# Side-chain replacements in a minibinder against a DeoC/LacD family aldolase

The target was a DeoC/LacD family aldolase from *Corynebacterium camporealensis*.

Target sequence: MLNLLLADAPTITQRANGAEVLVAPTYISAAAAAGATRIVTVAGYPTGRHHSLIKASEARLAVQMGADEVWVSVDDTIDDANHLLADLVTIREACPNPAKLGLLYTEAALKPAEQAGFDVIITQPGEESPETELHTVEFPDGA

Starting binder sequence: HRRRTLEETRRSVERYFGAMDAYVASNGGRMSPEDRAKEIFFIEIMIERLEELGDPEAAELLRVLRERLAELRQ

In silico complex, binder last:
């Protein structure tokens, strides 16, 4: 997977053809037009300090524009499991199947994400894989 | 493209309200304007889905969601 989160449209056009890519939500169409084979984006990245409605709407629009998977950030200062669960359920339900949702890992949000029906857990480089039945991937290094 | 079933929708509604009710209780019974807006948004998604399903067995769930929505909008 190519990390193109900070890339501009010319760079995406040059590099995305035939690749799995991680792009900013506003560049999903550019990645598709460039011939990306799989498009992953983010919602609420990096801080998760966005209203649930805004993160849910961003994720829903991303899927509508052609994203195959959306990685969701949560506010890492919130540890109330019920508040996190309501947030993640709202985002899950805003995105129709078969769109995949990933949690950018925090310890507090792991169980809520499992309960909300998330598909993937994203860890930082070098982080130990959390104990979960969900598929775990490492956040791709920036190039 | 696999749409969600009535039973899956019921479980999501139960999960959401169970979590939100517990959170509001732990927050001194207070629902912020942001929590109210989020709940309205969630309910609207669920109603849209149930209307698209067209399942007659969804009638009671739709009634409950519409009553709650009207209450939140007052």
């Amino acid at each position: 997977m190519l990390n193109l989160l900070l890339a501009d449209a010319p760079t995406i056009t040059q590099r995305a053809n035939g690749a799995e890519v991680l792009v900013a939500p506003t560049y999903i169409s550019a990645a598709a037009a460039a011939g990306a084979t799989r498009i992953v984006t983010v919602a609420g990245y990096p801080t998760g300090r966005h209203h649930s409605l805004i993160k849910a709407s961003e994720a829903r629009l991303a899927v509508q524009m052609g994203a195959d998977e959306v990685w969701v950030s949560v506010d890492d200062t919130i540890d109330d499991a019920n508040h996190l669960l309501a947030d993640l359920v709202t985002i899950r339900e805003a995105c129709p199947n078969p769109a995949k949702l990933g949690l950018l890992y925090t310890e507090a949000a792991l169980k809520p994400a499992e309960q909300a029906g998330f598909d993937v857990i994203i860890t930082q480089p070098g982080e130990e894989s959390p104990e979960t039945e969900l598929h775990t991937v490492e956040f791709p290094d920036g190039a | 493209h696999r749409r969600r079933t009535l039973e899956e929708t019921r479980r999501s509604v139960e999960r959401y309200f169970g979590a939100m009710d517990a959170y509001v209780a732990s927050n001194g019974g207070r629902m912020s304007p942001e929590d109210r807006a989020k709940e309205i948004f969630f309910i609207e998604i669920m109603i849209e889905r149930l209307e698209e399903l067209g399942d007659p067995e969804a009638a009671e769930l739709l009634r409950v969601l519409r009553e709650r929505l009207a209450e939140l909008r007052q």

All complexes described here were modelled, and every binding outcome is a prediction, not a measurement.

## Y16F

Y16, in the binder's first helix, packed against target A86. Replacing it with phenylalanine gave a predicted gain, and this mutant became the baseline. F16 kept the contact, and binder M20 now also reached A86. The methyl group of alanine offers no hydrogen-bonding partner, so a ring without a hydroxyl probably suited this patch better.

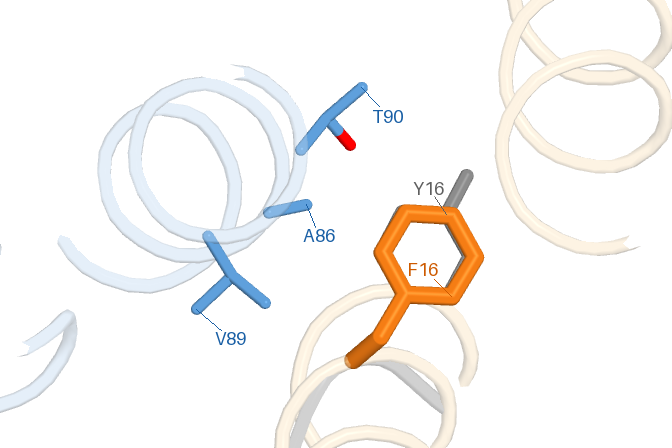
Y16F near target A86, V89 and T90, with the old side chain gray, the new one orange and target residues blue. Here and below, any dashes link polar atoms that lie close in one sampled model; some don't hold up in repeat predictions, and the text doesn't count them.

## F42W

In the baseline, F42 of the binder's second helix lay against target E93. Tryptophan here produced a large predicted loss, and F42 was retained. The mutant could not be placed reliably on the target, so its contacts were unknown. The larger indole ring may not have fitted the available space.

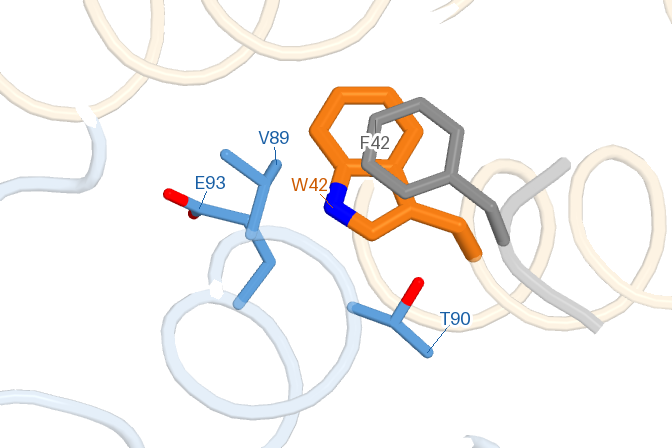
F42W beside target V89, T90 and E93.

## Y23K

Binder Y23, further along the first helix, rested on target D80, N82 and H83. The lysine mutant showed a large predicted loss and was discarded. K23 reached N82 and H83 but not D80, despite its complementary charge, and binder R4 lost its hydrogen bonds to the target backbone. A flexible chain probably covered this surface less well than a flat ring.

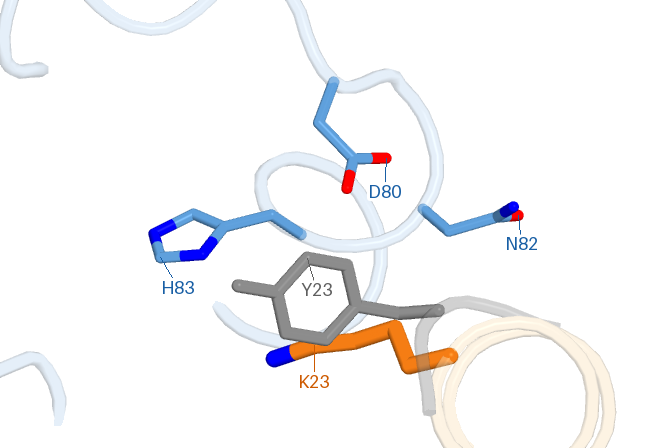
Y23K with target D80, N82 and H83.

## Y23E

Glutamate was next placed at the same position, again removing the ring that lay on target D80, N82 and H83. The predicted loss was again large. E23 formed a hydrogen bond to H83, but brought its negative charge close to D80. Repulsion may have contributed, although the losses with both charges pointed to the missing tyrosine packing as the common cause.

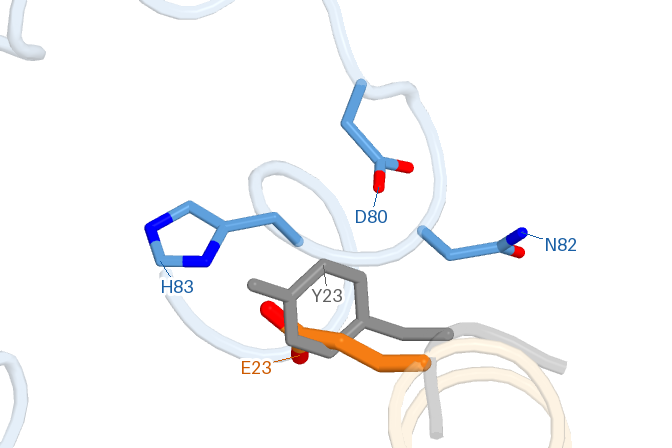
Y23E with target D80, N82 and H83.

## A19Q

A19, in the binder's first helix, sat against target N82, L85 and A86. Its replacement with glutamine led to a large predicted loss, with no dependable binding geometry. Alanine lets helices approach closely, and a longer, polar side chain plausibly held them apart.

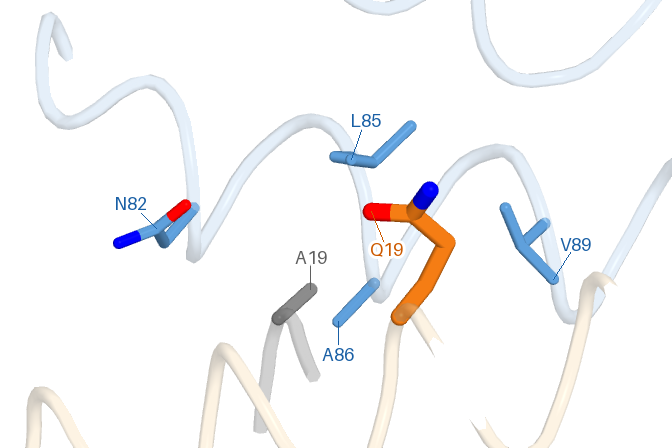
A19Q among target N82, L85, A86 and V89.

## R15V

Binder R15, also in the first helix, packed along target L85, V89 and Q115 and donated a hydrogen bond to the Q115 backbone. Valine left predicted binding essentially unchanged, and the baseline kept arginine. V15 touched only L85, and binder R4 lost its hydrogen bonds to the target backbone, while binder F42 and I45 gained packing on target T90 and E93, respectively. These changes may have offset one another, but the long reach of R15 appeared dispensable.

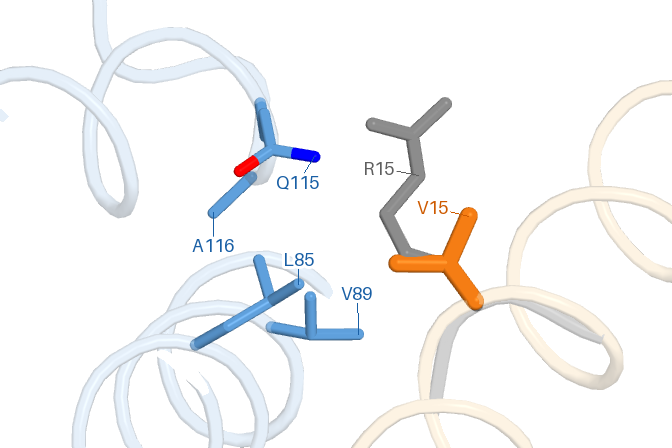
R15V near target L85, V89, Q115 and A116.

## S12A

S12, in the binder's first helix, both packed on and hydrogen-bonded to target E93. Alanine brought a predicted gain and joined Y16F in the baseline. A12 preserved the packing without the hydrogen bond, while binder H1 shifted from target P98 to P96. Alanine favors helix formation more than serine does, which may have outweighed a polar contact that had to compete with water.

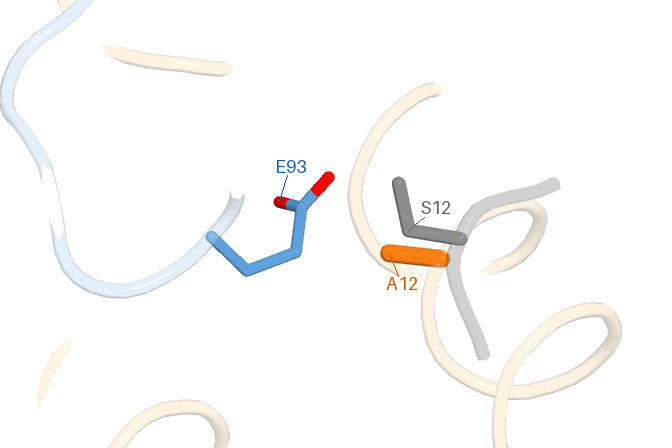
S12A beside target E93.

## Y23F + F41P

This mutant altered both binder helices: Y23 had contacted target D80, N82 and H83, and F41 had contacted target L53, A56 and T90. A large predicted loss followed, and neither replacement was kept. No reliable arrangement of the complex emerged. Proline lacks the amide hydrogen needed within a helix and was the likelier cause, but the effect of Y23F could not be separated.

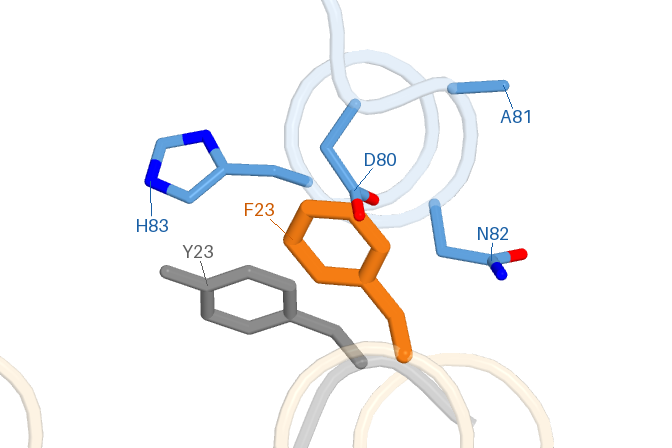
Y23F, overlaid on the baseline pose, with target D80, A81, N82 and H83.

## F41L

Binder F41, which packed on target L53, A56 and T90, was then changed on its own to leucine. The result was a predicted loss, so phenylalanine remained. L41 retained L53 and T90 and touched S52, but no longer reached A56. Hydrophobicity alone was apparently insufficient, and the broader ring probably filled the site more completely.

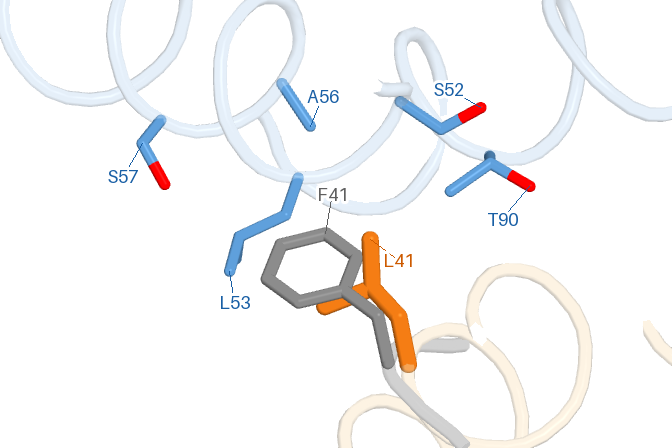
F41L among target S52, L53, A56, S57 and T90.

## R2N + R4Q

Both arginines lay in the binder's N-terminal loop. R2 made a backbone-to-backbone hydrogen bond with target N97. R4 formed a salt bridge with target E93, packed on E93 and N97, and hydrogen-bonded to the backbones of R92 and C95, despite the nearby positive charge of R92.

Together the replacements caused a predicted loss and were not adopted. N2 only grazed N97, and Q4 merely packed on target P96. The loop had probably lost its polar anchoring, although the pair did not reveal how much each replacement contributed.

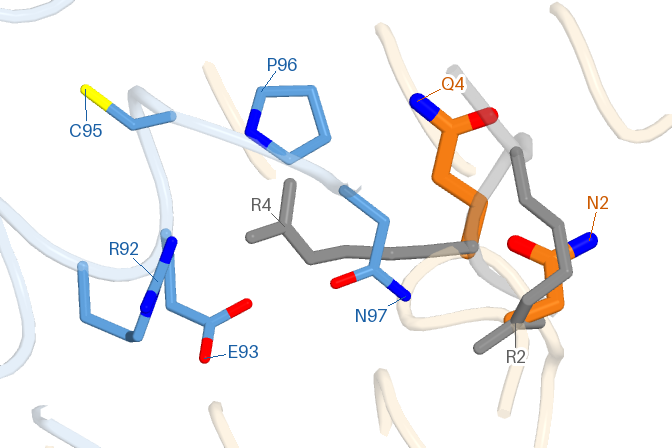
R2N + R4Q near target R92, E93, C95, P96 and N97.

## R49K

R49, in the binder's second helix, engaged target E93 through a salt bridge and a hydrogen bond to its backbone. Although lysine conserved the charge, the predicted loss was large, and arginine stayed. K49 made both interactions, so the local contacts did not explain the result. Elsewhere, binder H1, R2 and R4 lost contacts with target P96, N97 and R92, respectively, suggesting that the shorter side chain may have shifted the binder's seating.

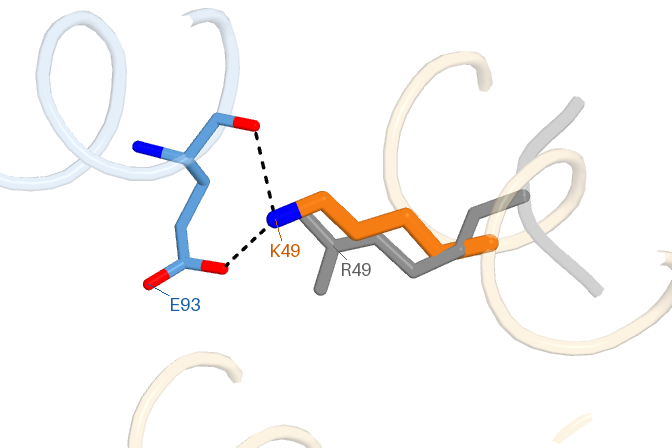
R49K beside target E93.

## A19Y

Tyrosine was substituted for binder A19, whose methyl group met target N82, L85 and A86. This mutant suffered a large predicted loss and was set aside. Y19 packed on L85, A86 and V89 but left N82. Taken with A19Q, this suggested that the position had little room for a larger side chain, whether amide or aromatic.

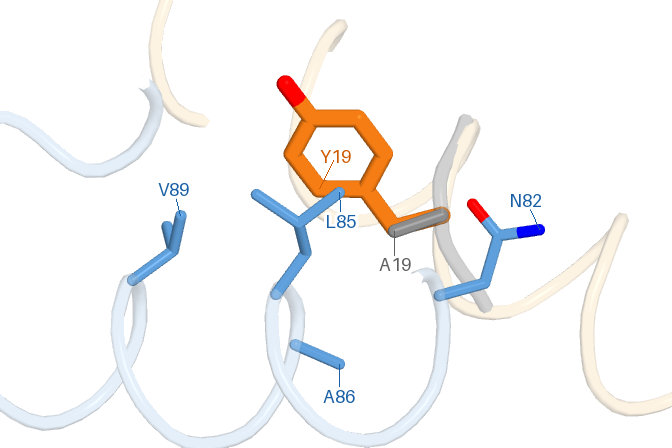
A19Y among target N82, L85, A86 and V89.

## R3P + I45M

R3, in the binder's N-terminal loop, had no persistent contact with the target, whereas I45, in the second helix, packed on target A94. The pair yielded a predicted gain, and both replacements entered the baseline. P3 likewise made no lasting contact, while M45 reached target E93 as well as A94. Unbranched methionine may have followed the surface better, and proline may have stiffened the loop ahead of R4. Neither was tested alone, so the gain could not be assigned.

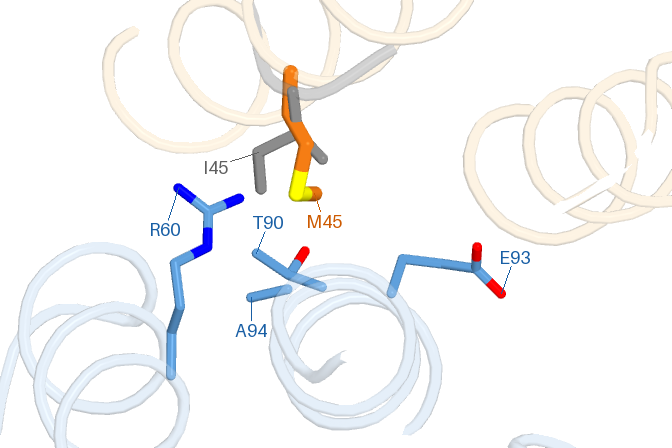
I45M near target R60, T90, E93 and A94.

## E34A + F42N

In the binder's second helix, E34 only brushed target H51, and F42 packed on target E93. Replacing both gave a large predicted loss, leaving the baseline intact. A34 remained marginal to the interface, and N42 moved from E93 to a hydrogen bond and packing with target T90. Binder A12 also lost contact with E93, and binder R4 lost its hydrogen bonds to the target backbone. Removal of the ring was the more plausible cause, although a contribution from E34A was not excluded.

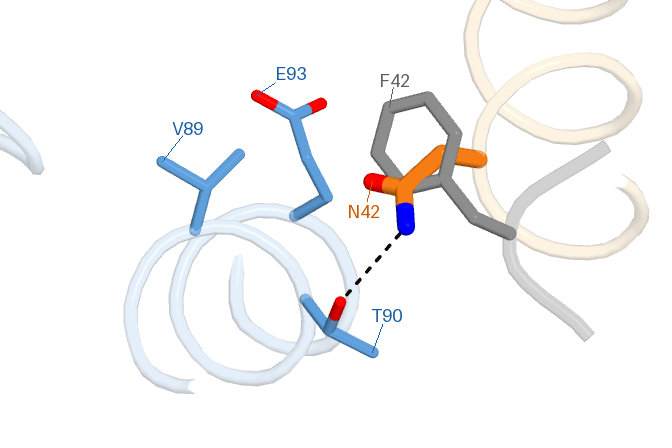
F42N beside target V89, T90 and E93.

## R4M

Binder R4, with its salt bridge to target E93, packing on E93 and N97, and hydrogen bonds to the R92 and C95 backbones, was replaced singly with methionine. A large predicted loss resulted, and R4 was retained. M4 scarcely reached E93. Methionine offers length but neither charge nor side-chain hydrogen-bond donors. Consistent with the earlier mutant containing R4Q, the site appeared to need the guanidinium group.

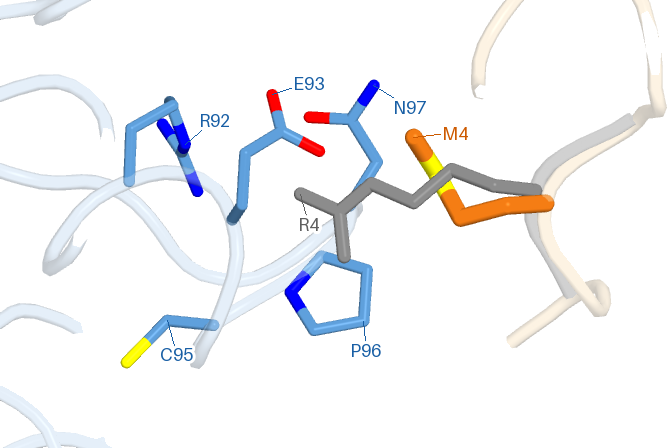
R4M near target R92, E93, C95, P96 and N97.

## A12R + D35Q

Binder A12 packed on target E93, while D35, in the binder's second helix, had only a glancing contact with target H83. The combined replacements incurred a large predicted loss and gave no credible docked structure. Arginine could in principle pair with E93, but probably crowded a position that had accommodated serine and alanine. The role of D35Q remained unresolved.

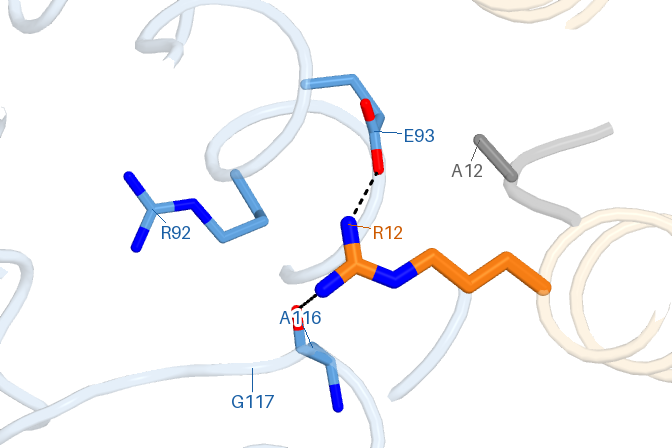
A12R near target R92, E93, A116 and G117.

## The resulting binder

The best design carried R3P + S12A + Y16F + I45M. It showed a large predicted gain over the starting binder, and its interface was modelled with confidence.

Final binder sequence: HRPRTLEETRRAVERFFGAMDAYVASNGGRMSPEDRAKEIFFIEMMIERLEELGDPEAAELLRVLRERLAELRQ

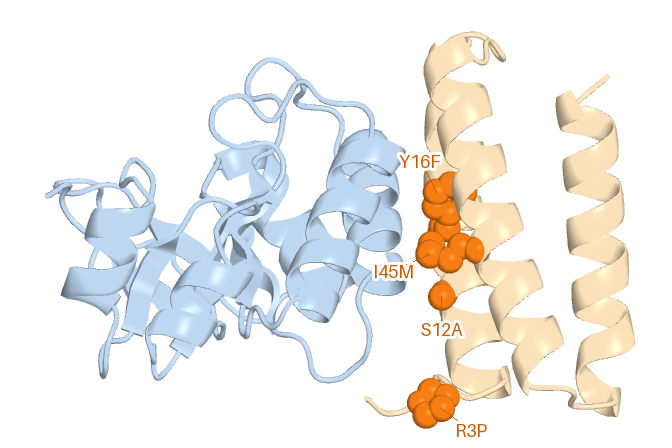
The final complex, with the target pale blue, the binder pale orange and the side chains that differ from the start as orange spheres.

## What the predictions favored at this site

The modelled interface followed the target helix running from N82 to A94, with E93 as its focus. The predictions favored arginine at binder positions 4 and 49, where it paired with E93 and bonded to the target backbone. Around these polar anchors they favored packing on E93 by alanine at position 12 and phenylalanine at 42, with methionine at 45 supported only in combination with proline at 3.

Elsewhere on the binder, they favored phenylalanine at 16 against target A86, alanine at 19 against N82, L85 and A86, tyrosine at 23 over D80, N82 and H83, and phenylalanine at 41 on L53, A56 and T90. Position 15 was more permissive, accepting valine as well as arginine.

The predictions argued against added bulk at binder position 19, a charged residue at 23, leucine at 41, tryptophan at 42, a neutral residue at 4 and even lysine at 49. On the weaker evidence of paired replacements, they also disfavored arginine at 12, proline at 41 and asparagine at 42.